The target was a four helix bundle protein: MPFPFEKLDVYHRALSLVDEANKLSLTLKNNVPFSMLDQMNRAALSVPLNISEGCGRWGAKDHIHFFRISRGLVFELVPLIQILQKGGFINSITYQKIYGDLQAIAQMFTGLINSLERKLPVHAT

The starting binder was an antibody Fv: VH: QVQLVQSGAEVKKPGSSVKVSCKASGGISSDHVISWVRQAPGQGLEWMGRIFISFGLKNYAQKFQGRVTITADKSTSTAYMELSSLRSEDTAVYYCARLDFYEEYDVIVMDYWGQGTLVTVSS VL: DIQMTQSPSSVSASVGDRVTITCRASQGIDKNLAWYQQTPGKAPKLLIYAADKLQSGVPSRFSGSGSGTDFTLTISSLQPEDFATYYCQQNFDIRLTFGPGTKVDIK

The two are predicted to dock like this:
């Protein structure tokens, strides 16, 4: 039986994002400071890790909390790739692919959060 | 309006180095991407490299890799291009240009250029 | 690196003539192409970006077209100030390259 988070489409998309970030980091190694590449790789890796952390918790509020953390990490990646595009360090094809993946993943988190929020008890404020 | 002001002309001997400066000013953003382009007498344009000053991002054309070093001073918005092991064929006008990203069409362009710096390499 | 070629290398033309300059990339660059004008003794000036978009302040007699590998700059009615050298330049790759230039001379 797979772990609960393995059934989530957003988890598998997040794993693909980690691969995309690692590939991009390798192409930029000599052009971009290590601190920026490190931040990009850590943020990308933390997306699926926070999904799995949330699924290890007992309730919908904990799931929502970790999905919000994961979505925030996706948001953090957006300015990083926009800096690279603005400087001309990634081409439009690579940018469009990664931006589209980030946007799709963020929308998936928003849908999951909204779905779980609708299941919360009315008196749970 | 963005303005790029370059350092003055230089005469150099073969085997030496030259460092050309480009001070960027004006515009709404202080985030400058400075590109370096050279032109030998009677010849075409050659892109040499770029630096995104605020973030230290840089890359070079393959022809100049190992001989060119592009640096910047963030506090003065000044970029520098240093070319080492000079040869007579390095005699050229060296331009800096601001490289801008036009978001509407997702393209980069060199829309503002410095006045150029003549570097003469002779015995 | 992406090689850029231009044709013709030079053209002699009269005021009022239509001038067409072509540029070819060694691989697909989508619309990541710019055209620059350079008069002798001056820095290059951006004319066209994104293959077919006119830069602000550039006269409407200039136009660009193309996508992929084949691109064209057209001057619909040549003016005296248009005698210059024209360069295409790809900005698809992180290593930018210029074409060799096309000189437009007065006939």
């Amino acid at each position: 039986m797979p772990f609960p988070f393995e059934k989530l489409d957003v988890y598998h998309r997040a794993l693909s994002l980690v691969d995309e970030a690692n590939k991009l980091s390798l192409t930029l190694k000599n052009n971009v400071p290590f601190s920026m590449l490190d931040q990009m790789n850590r943020a990308a890796l933390s997306v699926p890790l926070n999904i799995s952390e949330g699924c290890g918790r007992w309730g919908a509020k904990d799931h929502i909390h970790f999905f919000r953390i994961s979505r925030g990490l996706v948001f953090e990646l957006v300015p990083l790739i926009q800096i690279l595009q603005k400087g001309g360090f990634i081409n439009s094809i690579t940018y469009q692919k990664i931006y589209g993946d980030l946007q799709a993943i963020a929308q998936m988190f928003t849908g999951l959060i909204n779905s779980l929020e609708r299941k919360l008890p009315v008196h749970a404020t | 309006q963005v303005q790029l002001v370059q350092s003055g002309a230089e005469v150099k001997k073969p085997g030496s180095s030259v460092k050309v400066s480009c001070k960027a000013s004006g515009g709404i953003s202080s985030d400058h991407v400075i590109s370096w382009v050279r032109q030998a007498p009677g010849q075409g344009l050659e892109w040499m490299g770029r630096i995104f000053i605020s973030f230290g991002l840089k890359n070079y054309a393959q022809k100049f890799q190992g001989r060119v070093t592009i640096t910047a001073d963030k506090s003065t918005s000044t970029a520098y291009m240093e070319l080492s092991s000079l040869r007579s064929e390095d005699t050229a006008v060296y331009y800096c240009a601001r490289l801008d990203f036009y978001e509407e069409y997702d393209v980069i362009v060199m829309d503002y250029w410095g006045q150029g710096t003549l570097v003469t390499v002779s015995s | 690196d992406i090689q850029m070629t231009q044709s013709p290398s030079s053209v002699s033309a009269s005021v009022g003539d239509r001038v067409t300059i072509t540029c070819r990339a060694s691989q697909g660059i989508d619309k990541n192409l710019a055209w620059y004008q350079q008069t002798p003794g001056k820095a290059p000036k951006l004319l066209i970006y994104a293959a077919d978009k006119l830069q602000s302040g550039v006269p409407s007699r200039f136009s660009g077209s193309g996508s992929g590998t084949d691109f064209t700059l057209t001057i619909s009615s040549l003016q005296p100030e248009d005698f210059a050298t024209y360069y295409c330049q790809q900005n698809f790759d992180i290593r930018l390259t210029f074409g060799p230039g096309t000189k437009v001379d007065i006939k």

The site comprised two target loops, around Asn31 and Phe89, and their adjoining helices. Heavy CDR2 covered hydrophobic Val32, Ile83 and Phe89, heavy CDR3 lay against Gln85 and Lys86, and light CDR3 reached Phe89, Asn91 and Ile93. Binder residues are labelled heavy or light and numbered sequentially along each chain; unlabelled residues belong to the target. All structures and binding outcomes were computed predictions, not measurements.

The first candidate carried heavy F55L and K58R, and was expected to bind more weakly than the starting design. Heavy Phe55 had rested on Ile83, which the smaller leucine only grazed. Heavy Arg58 kept the backbone pairing with Asn31 but lost another hydrogen bond to it. Either loss could have mattered, and the starting design remained the current lead.

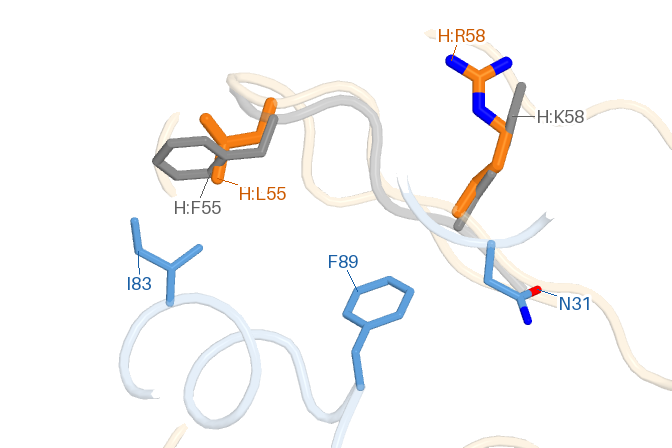
Heavy K58R and F55L are shown with target Asn31, Ile83 and Phe89, with old side chains gray, new ones orange and target residues blue. Only one of the repeated predictions is pictured each time, with dashes for its possible hydrogen bonds; a bond that most other predictions lack is treated as absent in the text.

Heavy S29M, V33I and F101L left the Fv a weaker predicted binder and were dropped. Heavy Ile33 gained packing against Lys86 and Gly87, and heavy Leu101 retained Gln85 and Lys86. However, heavy Met29 found no lasting partner, and heavy Lys58 lost a hydrogen bond to Asn31. These mixed changes did not explain the decline.

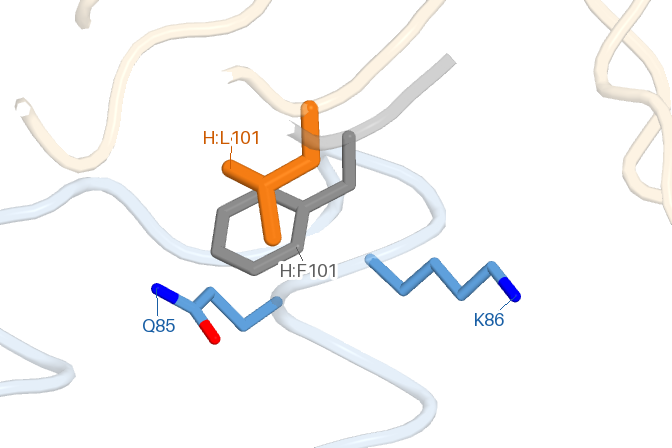
Heavy F101L is shown with target Gln85 and Lys86.

Introducing heavy S29V and L57Q brought a large predicted decline, so neither was kept. The model could not place this candidate reliably. Heavy Ser29 had hardly met the target, whereas heavy Leu57 had lain against Val32 and Phe89, making a polar amide on that greasy patch the likelier cause.

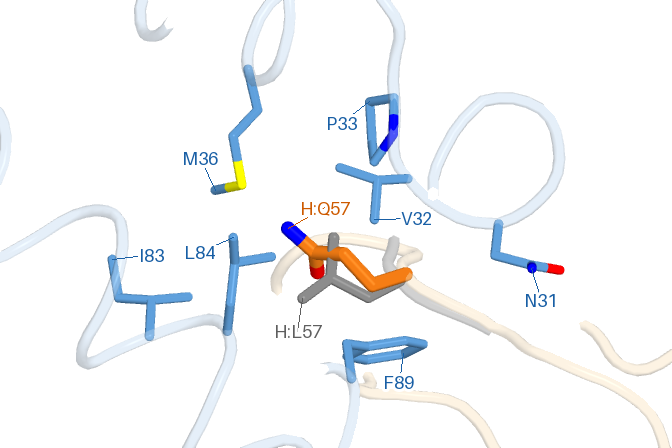
Heavy L57Q is shown with target Val32, Met36, Ile83 and Phe89.

Taken together, heavy F55Y, heavy D106L and light I94M appeared to favor binding in the model, and this candidate became the current lead. Heavy Tyr55 kept a ring on Ile83. Heavy Leu106 exchanged aspartate's hydrogen bond to Gln96 for packing against Tyr95 and Gln96, while light Met94 reached Asn31 as well as Phe89. Broader packing plausibly outweighed the costs, which included a hydrogen bond from heavy Lys58 to Asn31.

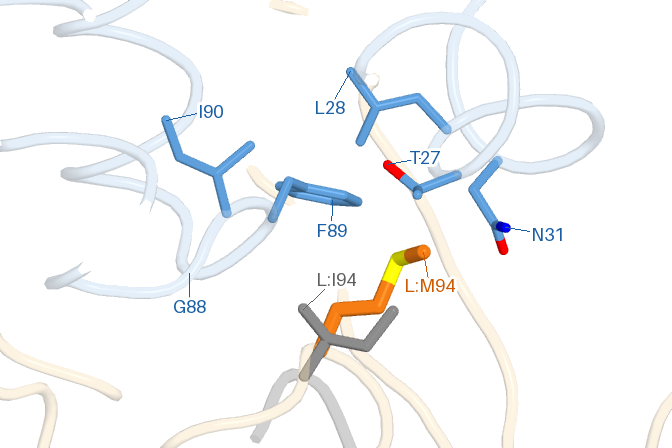
Light I94M is shown with target Leu28, Asn31 and Phe89.

Here is what heavy L57P, N59Q and F101M did: they sharply lowered predicted affinity and were discarded. No dependable structure emerged. All three original residues had touched the target, and proline, which restricts the backbone and lacks an amide hydrogen, may have distorted heavy CDR2.

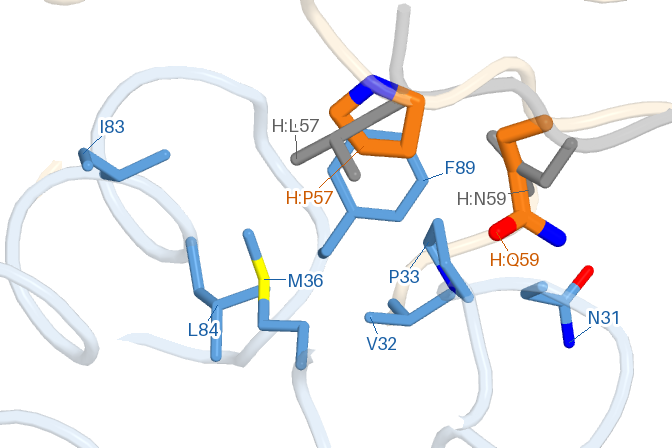
Heavy L57P and N59Q are laid onto the earlier design's pose beside target Asn31, Val32 and Phe89.

With heavy L57M and F101Y, predicted binding went up, and both joined the current lead. Heavy Met57 kept Val32 and Phe89 but traded Pro33 and Met36 for Ile83 and Leu84, suggesting that its flexible, unbranched chain fitted the patch better. Heavy Tyr101 preserved the contacts with Gln85 and Lys86, and heavy Lys58 recovered its hydrogen bond to Asn31. Neither replacement could be credited alone.

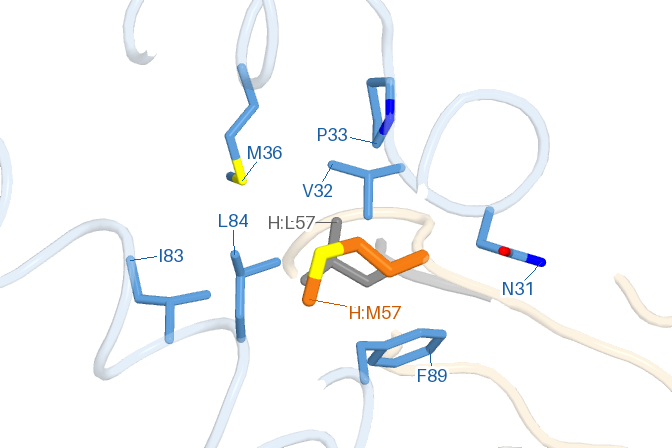
Heavy L57M is shown with target Val32, Ile83, Leu84 and Phe89.

The candidate with heavy K58T and light M94N was expected to bind far more weakly than the current lead, which stood. Heavy Thr58 still hydrogen-bonded to Asn31 but lost the backbone-to-backbone pairing. The shorter, polar light Asn94 retained Phe89 while releasing Leu28 and Asn31. Both chains thus seemed to loosen around the same target loop.

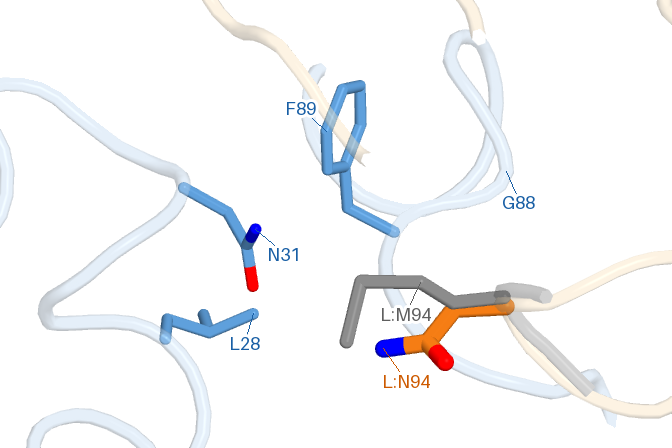
Light M94N is shown with target Leu28, Asn31 and Phe89.

Heavy R50S, heavy Y101P and light F92L left a much weaker predicted binder and were set aside. Heavy Arg50 had hydrogen-bonded to the Gly87 backbone and leaned on Gly88 and Phe89; serine, presumably too short, did neither. Heavy Pro101 lost Gln85, whereas light Leu92 kept Asn91 and Ile93, so the contacts pointed mainly to the heavy chain.

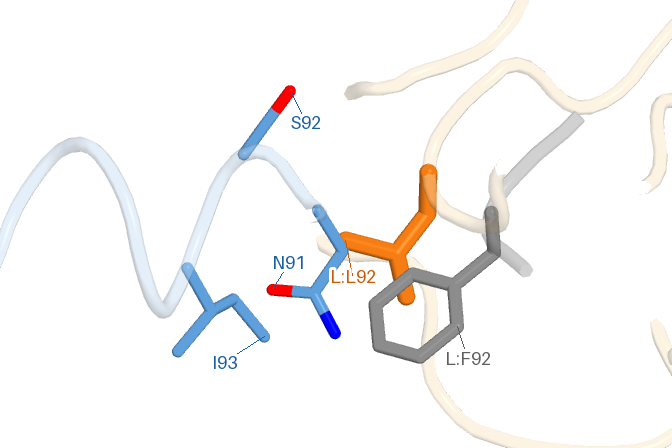
Light F92L is shown with target Asn91, Ser92 and Ile93.

Introducing heavy R50Y and Y101W gave a steep fall in modelled binding, and the current lead was retained. Without a trustworthy pose, the cause was uncertain. A rigid ring at heavy position 50 may have been unable to reach the Gly87 backbone as flexible arginine had.

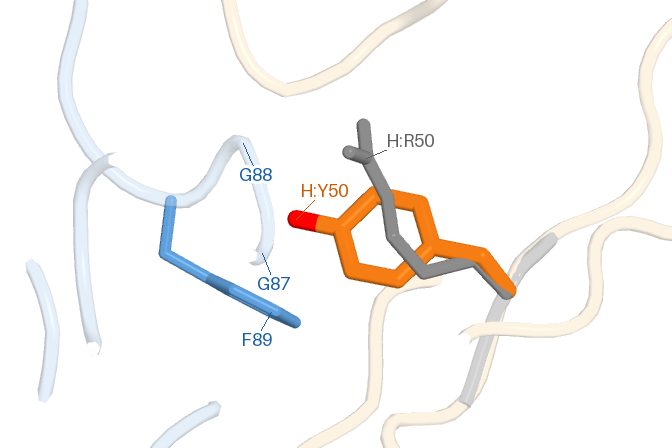
Heavy R50Y is laid onto the earlier design's pose beside target Gly87, Gly88 and Phe89.

Taken as a pair, heavy Y55I and G56W appeared to disfavor predicted binding strongly and were dropped. Heavy Ile55 still met Met36 and Ile83, and heavy Trp56 only brushed Pro33. Nearby, however, heavy Met57 lost Ile83 and heavy Lys58 lost a hydrogen bond to Asn31. A bulky residue in place of glycine may have reshaped the loop.

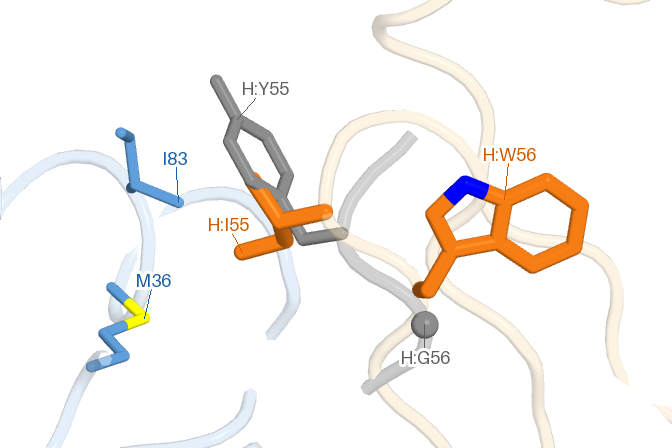
Heavy Y55I and G56W are shown with target Met36 and Ile83.

Here is what heavy Y55F, Y101W and I108V did: they kept computed affinity about unchanged, so the current lead stayed. Heavy Phe55 held Met36 and Ile83 without a hydroxyl, heavy Val108 still met Gly88, and heavy Trp101 added Gln82 with no net benefit. This tolerance of tryptophan suggested that heavy R50Y had caused the earlier fall.

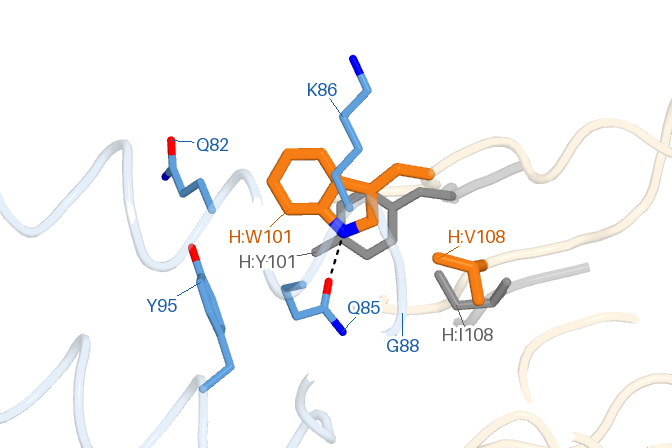
Heavy Y101W and I108V are shown with target Gln82, Gln85, Lys86 and Gly88.

With heavy R50K and G56D, predicted binding rose, and this candidate became the current lead. Heavy Lys50 hydrogen-bonded to the backbone of Gly88 as well as Gly87 and stayed against Phe89. An ammonium group on a flexible chain plausibly suited the exposed carbonyls of this turn. Heavy Asp56 only skimmed Asn31 and Pro33, though a contribution could not be excluded, and light Met94 let go of Asn31.

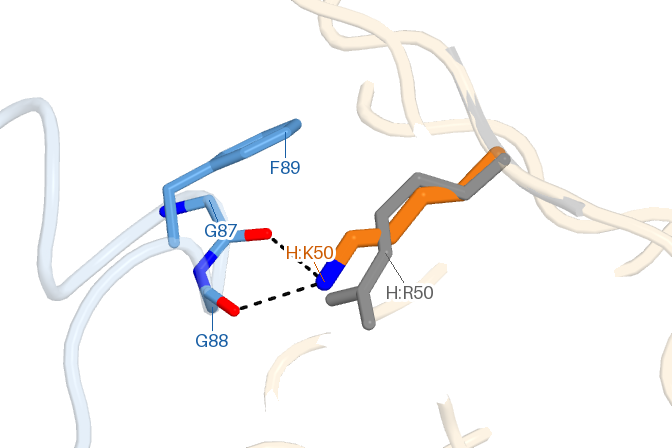
Heavy R50K is shown with target Gly87, Gly88 and Phe89.

The candidate with heavy M57L, heavy I108L and light M94I was expected to bind more weakly than the current lead and was not kept. Heavy Leu57 gave up Ile83 and Leu84 for Met36, while heavy Leu108 remained marginal and light Ile94 retained Phe89. This supported, without isolating, a preference for methionine at heavy position 57.

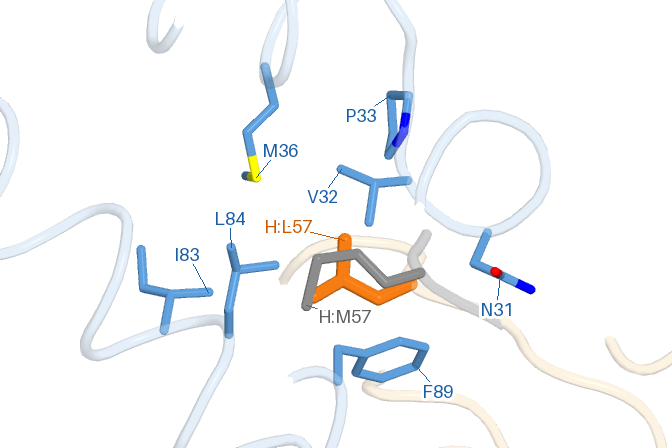
Heavy M57L is shown with target Val32, Met36, Ile83, Leu84 and Phe89.

Heavy F52W and L106H left the Fv a weaker binder in the model and were discarded. Heavy Trp52 preserved the contacts with Ile83, Lys86 and Gly87. Heavy Leu106 had nestled against Ser92, Tyr95 and Gln96, with a backbone hydrogen bond to Gln85, but histidine merely grazed Gln85. The salt bridge from heavy Asp31 to Lys86 also disappeared, and these losses probably outweighed small packing gains elsewhere.

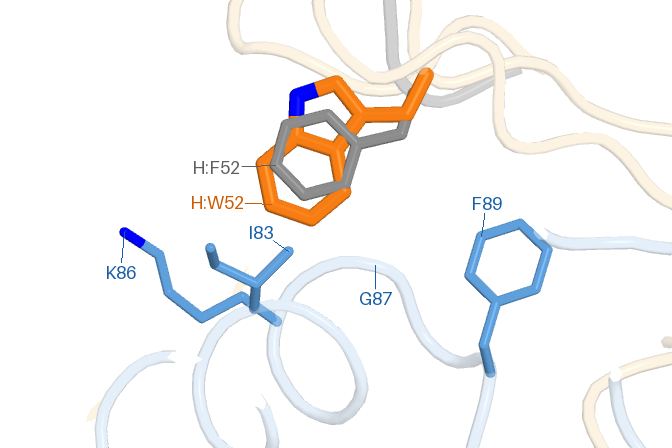
Heavy F52W is shown with target Ile83, Lys86 and Gly87.

Introducing heavy Y55D and D56S produced a large drop in predicted binding, leaving the current lead in place. The complex could not be modelled with confidence. Heavy Tyr55 had covered Met36 and Ile83, so aspartate probably removed useful packing while setting a charge against nonpolar surface.

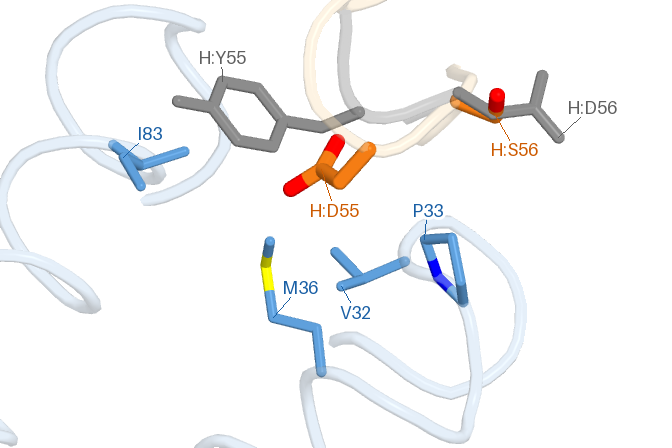
Heavy Y55D and D56S are laid onto the earlier design's pose beside target Pro33, Met36 and Ile83.

Taken together, heavy F52Y and light N32H appeared roughly neutral for predicted binding and were not adopted. Heavy Tyr52 lay against Ile83, Lys86 and Gly87 as phenylalanine had, and light His32 took over asparagine's hydrogen bond to Ser92. Each replacement seemed to do its predecessor's job.

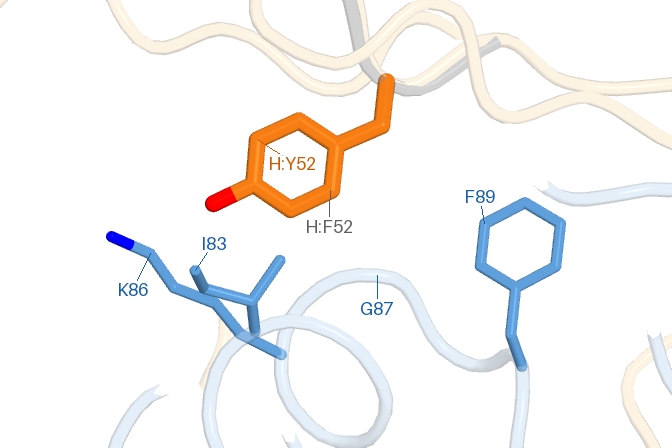
Heavy F52Y is shown with target Ile83, Lys86 and Gly87.

Here is what heavy D31S and N59F did: they lowered computed affinity, and the current lead stood. Neutral heavy Ser31 could not maintain the salt bridge to Lys86, and heavy Phe59 leaned on Asn31 instead of Phe89. Either change could have accounted for the decline.

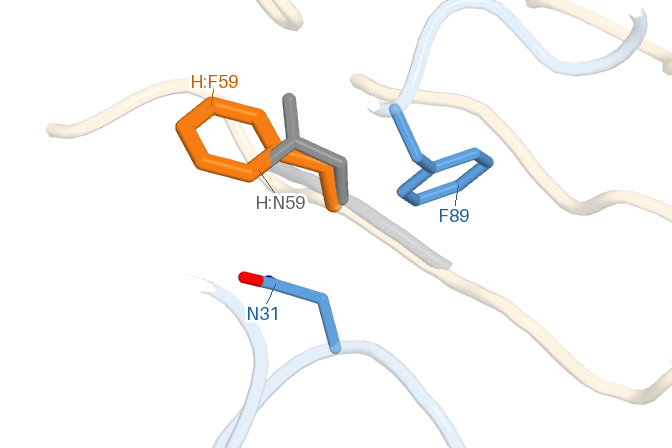
Heavy N59F is shown with target Asn31 and Phe89.

The best design overall carried heavy R50K, F55Y, G56D, L57M, F101Y and D106L, plus light I94M. It had a confidently modelled interface and was predicted to bind far better than the start.

Its sequence was: VH: QVQLVQSGAEVKKPGSSVKVSCKASGGISSDHVISWVRQAPGQGLEWMGKIFISYDMKNYAQKFQGRVTITADKSTSTAYMELSSLRSEDTAVYYCARLDYYEEYLVIVMDYWGQGTLVTVSS VL: DIQMTQSPSSVSASVGDRVTITCRASQGIDKNLAWYQQTPGKAPKLLIYAADKLQSGVPSRFSGSGSGTDFTLTISSLQPEDFATYYCQQNFDMRLTFGPGTKVDIK

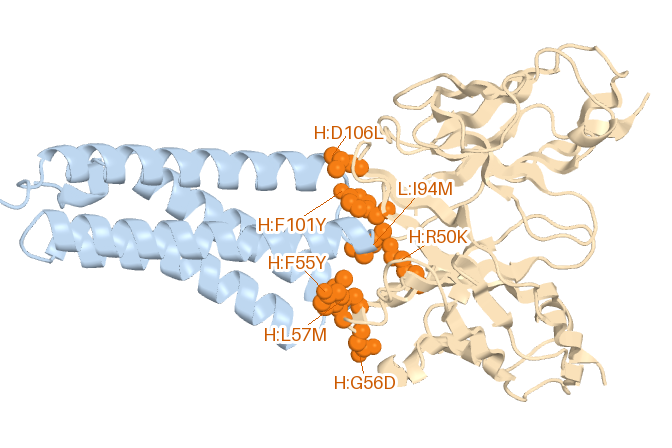
The whole final complex is shown with the target pale blue, the binder pale orange and the side chains that differ from the start as orange spheres.

Because replacements always came in groups, the preference at each position remained an inference. The predictions favored hydrophobic cover over Val32, Met36, Ile83, Leu84 and Phe89, supplied by methionine at heavy 57 and phenylalanine or tyrosine at heavy 52 and 55. Around this core, they favored an aromatic ring at heavy 101 against Gln85 and Lys86, leucine at heavy 106 against Tyr95 and Gln96, and methionine at light 94 beside Phe89, with light Phe92 retained over Ile93.

The favored polar anchors were a long, positive side chain at heavy 50, preferably lysine, for the Gly87 and Gly88 backbone, aspartate at heavy 31 for Lys86, and backbone pairing between heavy 58 and Asn31. Asparagine or histidine at light 32 served Ser92. The predictions argued against polar or charged side chains at heavy 55, 57 and 106 or light 94, short or aromatic ones at heavy 50, great bulk at heavy 56, and proline at heavy 57 or 101.